Reshaping a minibinder for an archaeal DUF6917 protein

Our target is a DUF6917 domain-containing protein from an unclassified member of Candidatus Bathyarchaeota, and the sequence we use may be just one domain of it. The site spans several strands and their neighbouring loops, and mixes hydrophobic side chains with polar and charged ones.

Here is the target: MSKSPYDTTKITPSLYGNRSPVEGKVVAILHVSFKDRGLKLIDTKSRAVLRHEIHEIMITDEKKAAPGGGADRVAAVAFFEITRGGLIVTGDAVTAAGHKIGDLVGYDENHMPNHLGIILYAPTLDEPTLAVGDKIAFRRPN

And here is our starting minibinder, 65 residues in three helices: SFFQEFYELWDQVRDPGLKQALQKAWQDWLRDIAEVAQGGLNEEELEKAREKFKDDVQEVLKQFQ

Predicted starting complex, target first:
Amino acid sequence: MSKSPYDTTKITPSLYGNRSPVEGKVVAILHVSFKDRGLKLIDTKSRAVLRHEIHEIMITDEKKAAPGGGADRVAAVAFFEITRGGLIVTGDAVTAAGHKIGDLVGYDENHMPNHLGIILYAPTLDEPTLAVGDKIAFRRPN
Amino acid sequence: SFFQEFYELWDQVRDPGLKQALQKAWQDWLRDIAEVAQGGLNEEELEKAREKFKDDVQEVLKQFQ
């Protein structure tokens, strides 16, 4: 494992330390967007996800999106299957096919049933180019 | 897209019976794509699952006219 991206002489280990990345694969492309969805992000910063679970990736361009906050401008981009489970945490960098698609900023459980909505911040709502089968990864930022 | 229409429909429906029926169609689709993903993510099977979901939603709406 490469060294931590932080100066470890000045940073205490966090609860979330360096961990193995959570991974998944895209199983559906949604092409959904709203200007005023009214998402209310749950208070928690982290979620455990298990292999084979199906979850939704959404993006927002609202910098204020955070646990306990909200998001109105959102795009629902894709469903993906977890292929390697673990803990996902706000602040994680999220990539698809090796390209960053956003930073994890919170979760939605209130708008669509039976799955977790994972909300990413991106500077634009332009939908990232994804294909079924693309690898999704969640990593602590460098 | 059909998903855009479904999300908008889901947000607007107030009737508990219709909401529950739409939820079942949604749950069935999520289960179907999970099974396809575990079986190798065959695109033809994913398309079949999406078409079934579309048909299920249309049948639910017809039932609740």

The binder's first helix lies along target Val32, Phe34 and Met112, while its second runs from target Pro113 across Phe79 to Lys25. All structures and binding effects here are model predictions, and experiments might show something different. At each step, we make one or two swaps in the best design so far, which we call the parent sequence, and compare the result with it.

1. We begin with Leu18Tyr, in the second helix, and the modelled interaction gets stronger. Neither leucine nor tyrosine keeps a steady contact with the target, so the contacts don't explain the gain. Tyr18 goes into the parent sequence.

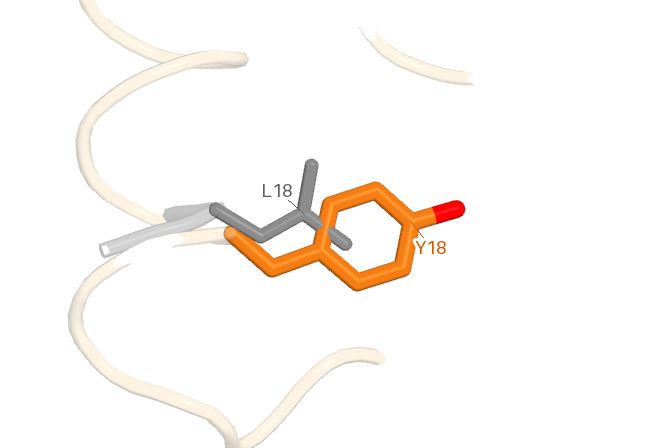
Leu18Tyr, with the old side chain gray and the new one orange; target residues, blue in close-ups, are too distant to appear here. In every panel, a dashed line is a polar contact in that particular model; a bond that most other predictions lack is treated as absent in the text.

2. Asp11Val in the first helix, together with Leu41Arg in a loop, is predicted to weaken binding greatly. In the parent sequence, Asp11 forms a salt bridge with target Arg37, and Leu41 rests against target Lys25, Val27 and Val132. The variant cannot be placed reliably on the target. Losing a charge pair or putting a charge on a greasy patch could each be responsible, and we keep neither swap.

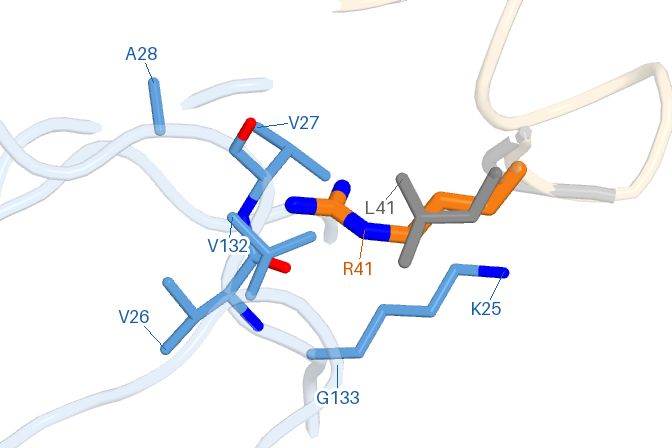
Leu41Arg, laid onto the parent's pose, near target Lys25, Val27 and Val132.

3. With Leu30Ile, in the second helix, predicted binding stays about the same. The side chain still meets target Phe79 but trades Asn114 for Ile54. Elsewhere, binder Tyr7 gains contact with target Arg37, while hydrogen bonds from binder Ser1, Trp26 and Gln27 are lost. Gains and losses may cancel, and the parent sequence stands.

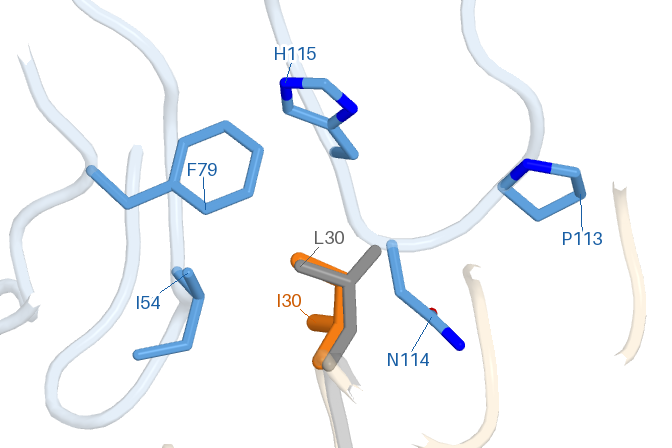
Leu30Ile among target Ile54, Phe79 and Asn114.

4. Ser1Tyr, at the binder's amino terminus, makes the modelled interaction weaker. Serine hydrogen-bonds to the backbone of target Leu30 and His31, whereas tyrosine simply leans on His31. The ring seems a poor exchange for those bonds, so serine stays.

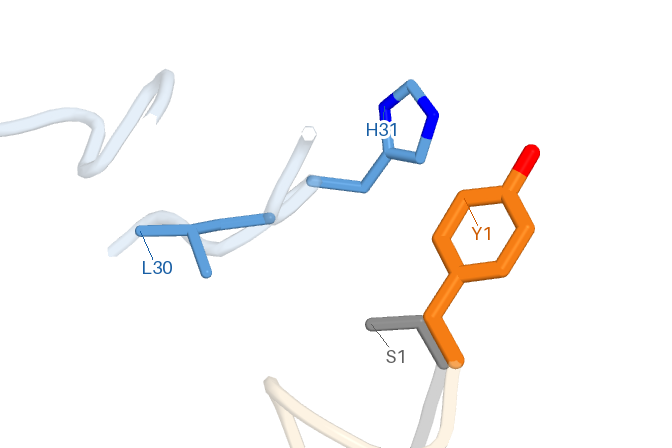
Ser1Tyr beside target Leu30 and His31.

5. Next is Tyr7Phe, in the first helix, and the modelled interaction gets much weaker. Both rings lie against target Val32, Phe34 and Met112, but only tyrosine also reaches Ala76 and Glu56, hydrogen-bonding to the latter. Since the swap removes just a hydroxyl, we can infer that pairing it with the target's carboxylate matters a great deal. We keep tyrosine.

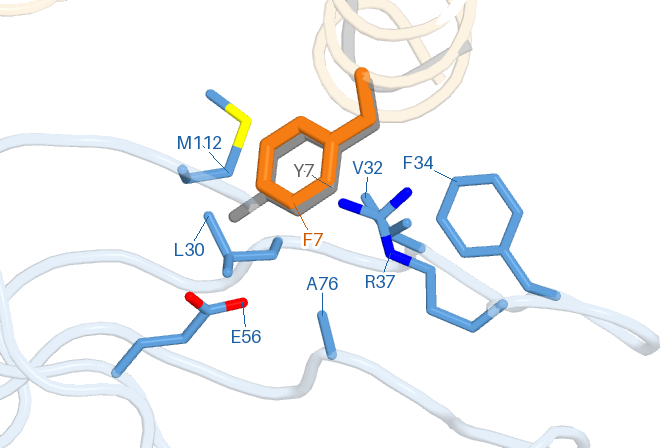
Tyr7Phe with target Val32, Phe34, Glu56, Ala76 and Met112.

6. Gln38Ser, late in the second helix, is predicted to weaken binding. Glutamine sits against target His52, while the shorter serine only grazes His52 and Glu81. Binder Leu41 also loses touch with target Lys25 and Val27, so the longer side chain may help seat this end of the binder. We drop the swap.

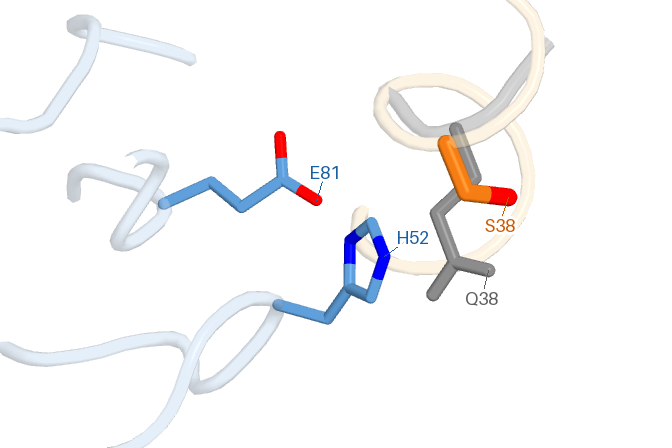
Gln38Ser near target His52 and Glu81.

7. When we make Gln4Pro, in the first helix, the modelled interaction gets far weaker. Glutamine contacts target Val32 and hydrogen-bonds to the backbone of Ser33; with proline, the binder's placement becomes uncertain. Proline cannot donate a hydrogen bond and restricts the backbone, either of which might account for this. Gln4 remains.

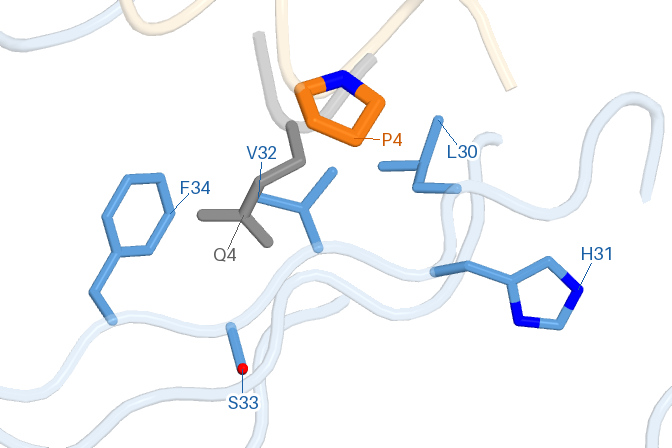
Gln4Pro alongside target Val32, Ser33 and Phe34.

8. Trp26Met and Leu30Ile, a turn apart in the second helix, are together predicted to strengthen binding. Methionine keeps tryptophan's contacts with target Phe79 and Met112 but gives up His115 and Pro113, including a hydrogen bond to the Pro113 backbone. Isoleucine leaves target Asn114 and now covers Ile54, Phe79 and His115. Binder Tyr7 and Trp10 pick up target Arg37 and His111 respectively, though binder Ser1 loses its hydrogen bonds to the target. Because Leu30Ile alone made little difference, the flexible methionine probably contributes, perhaps by making room for its neighbour. Both swaps go forward.

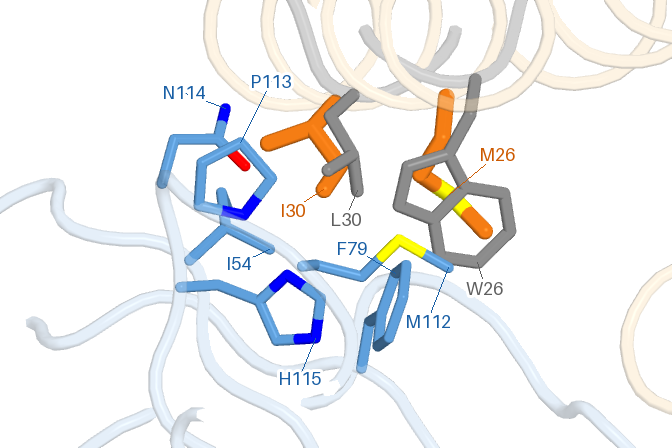
Trp26Met and Leu30Ile with target Ile54, Phe79, Met112 and His115.

9. Now we pair Glu8Ser in the first helix with Gln23His in the second, and the modelled interaction gets weaker. Serine hardly reaches target Phe34, where glutamate rested, and position 23 shifts from target Pro113 to His111. Binder Phe6, Trp10 and Met26 also come away from target Met112. We can't tell which change matters, and both swaps are set aside.

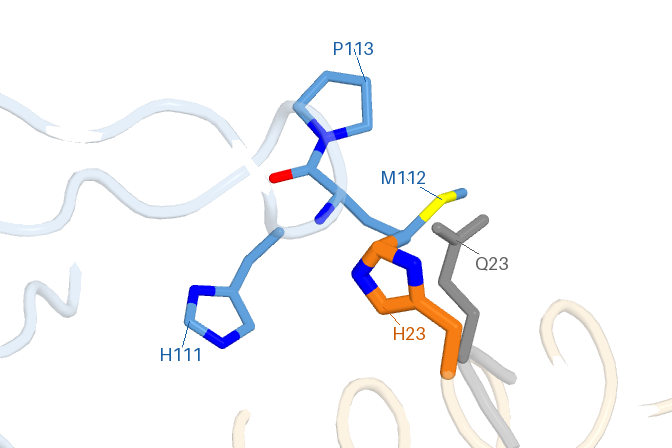
Gln23His near target His111, Met112 and Pro113.

10. Phe3Pro, early in the first helix, is predicted to weaken binding sharply. The phenyl ring lies on target Leu30, whereas proline only brushes that residue and Val32. The first helix also loses contacts with target Met112 and Arg37, and new ones along the second apparently don't compensate. The missing ring, an altered backbone or both could be the cause. We retain Phe3.

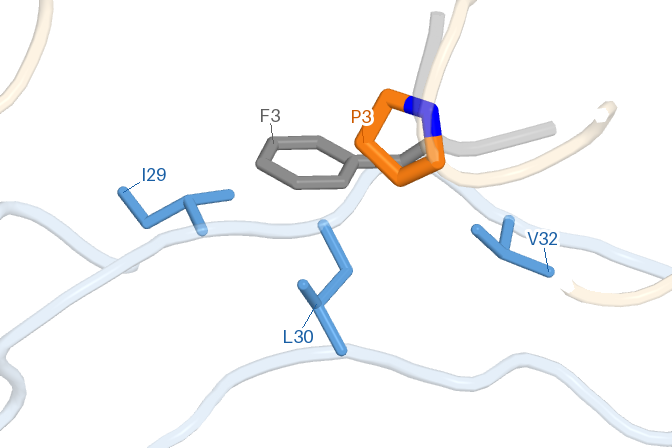
Phe3Pro beside target Ile29, Leu30 and Val32.

11. With Ile33Leu in the second helix and Glu43Leu in the third, the modelled interaction gets stronger. Leu33 keeps the contact with target Val27 and adds Phe79. Leu43 reaches target Val132, whereas glutamate had no lasting partner on the target, and binder Trp29 picks up target Leu30. Broader hydrophobic coverage is a plausible reason, though we can't credit either swap alone. Both join the parent sequence.

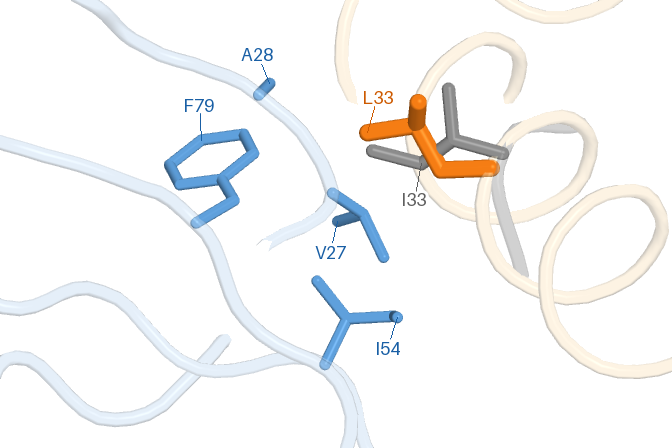
Ile33Leu among target Val27, Ala28, Ile54 and Phe79.

12. Met26Trp with Gln27Thr, both in the second helix, is predicted to weaken binding. Tryptophan recovers target His115 and Pro113, backbone hydrogen bond included. Threonine adds a hydrogen bond to target Asn114, which glutamine merely touches. Binder Trp29 does lose target Leu30, but the contacts offer no clear explanation. The parent sequence is unchanged.

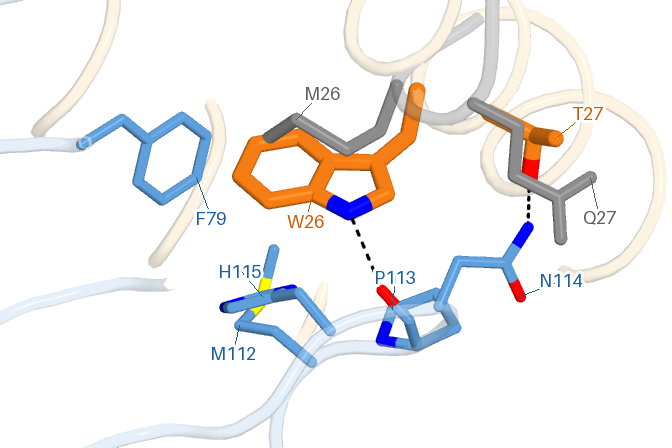
Met26Trp and Gln27Thr with target Phe79, Pro113, Asn114 and His115.

13. Gln27Gly leaves the modelled interaction essentially as it is. Glycine scarcely meets target Asn114, and binder Phe6, Trp10 and Met26 lose their packing against target Met112, while binder Gln23 gains a hydrogen bond to that residue's backbone. The side chain at position 27 looks dispensable, but with no gain we keep glutamine.

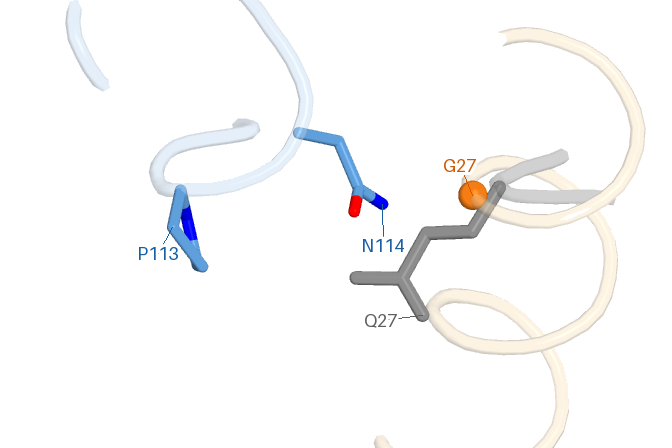
Gln27Gly beside target Pro113 and Asn114.

14. For Glu8Ile in the first helix plus Ala34Ile in the second, the prediction is weaker binding. The positions keep their target partners, Phe34 and Ile54 respectively. However, binder Trp29, Leu33 and Ala37 lose target Leu30, Phe79 and Glu81, in that order. Extra bulk at position 34 may prop the helix away, although Glu8Ile could also contribute. Neither is kept.

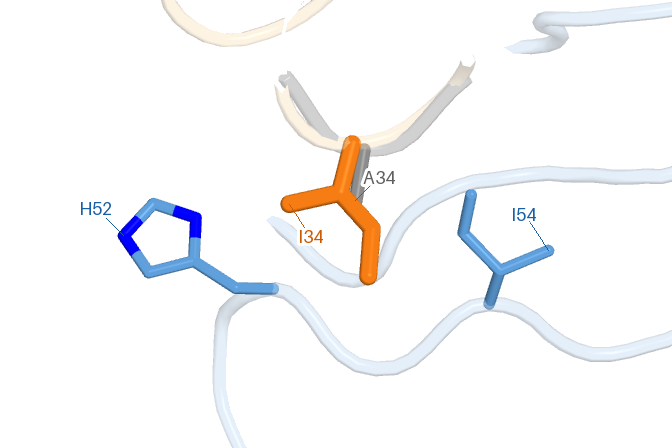
Ala34Ile near target His52 and Ile54.

15. Leu61Val, in the third helix, has no clear effect on predicted binding. Neither side chain steadily engages the target. Binder Trp29 slips off target Leu30, and binder Leu43 off target Val132, suggesting that those contacts aren't essential. We stay with the parent sequence.

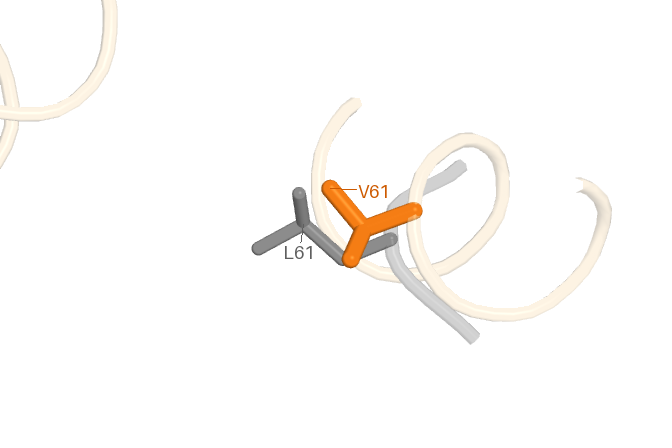
Leu61Val, with no target residue near enough to draw.

16. Combining Gln23Asp with Gln27Gly, in the second helix, leaves predicted binding about level. Where Gln23 only skims target Asn114, aspartate hydrogen-bonds to both His111 and Asn114. Glycine again gives up most of its position's contact with target Asn114, and packing around target Met112 loosens as before. These effects may balance, and we adopt neither swap.

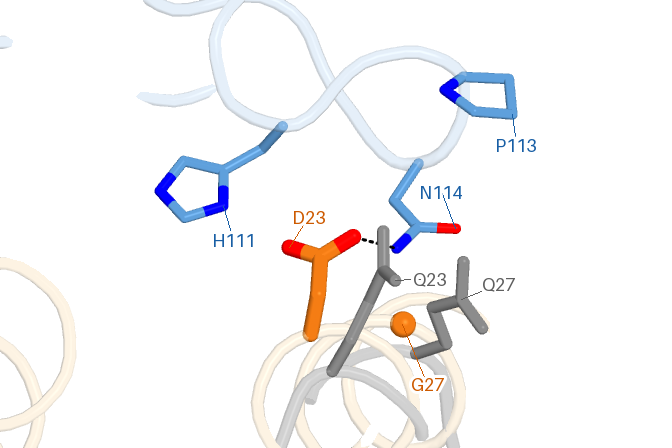
Gln23Asp and Gln27Gly with target His111, Pro113 and Asn114.

Our best design is therefore the one from step 11, carrying Leu18Tyr, Trp26Met, Leu30Ile, Ile33Leu and Glu43Leu. Its modelled interaction is far stronger than the starting design's, and its interface is predicted with confidence.

Here is its sequence: SFFQEFYELWDQVRDPGYKQALQKAMQDWIRDLAEVAQGGLNLEELEKAREKFKDDVQEVLKQFQ

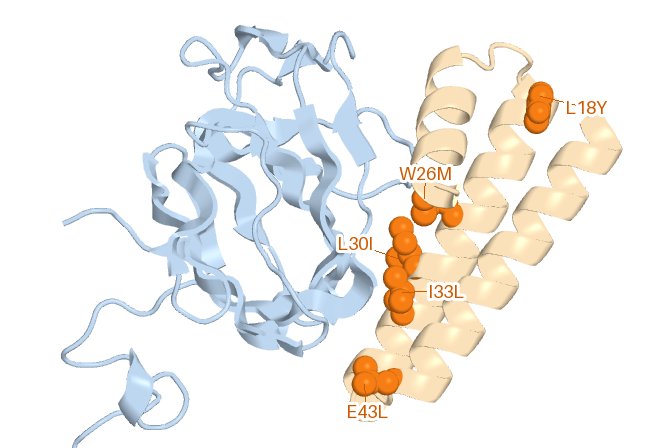
The final complex, with the target pale blue, the binder pale orange and side chains that differ from the start as orange spheres.

So what does this target want? On the binder's first helix, the predictions most clearly favor tyrosine at position 7, with its ring against hydrophobic residues and its hydroxyl paired with target Glu56. They also favor Phe3 over target Leu30, and Gln4 bonding to the target's backbone. Binder Asp11, opposite target Arg37, and the hydrophobic binder Leu41 look worth keeping, though they were only changed together.

On the second helix, the predictions favor medium-sized hydrophobic side chains at 26, 30 and 33 around target Phe79, probably a small one at 34, and enough length at 38 to reach target His52. Leucine at binder position 43 may usefully extend this surface, and Tyr18 helps for reasons the contacts don't reveal. Positions 23, 27 and 61 tolerate some changes.

The predictions argue against proline at 3 or 4, tyrosine at 1 and removing the hydroxyl at 7. And don't count on extra hydrogen bonds to the target loop from His111 to Asn114, since the variants that add them bring no predicted gain.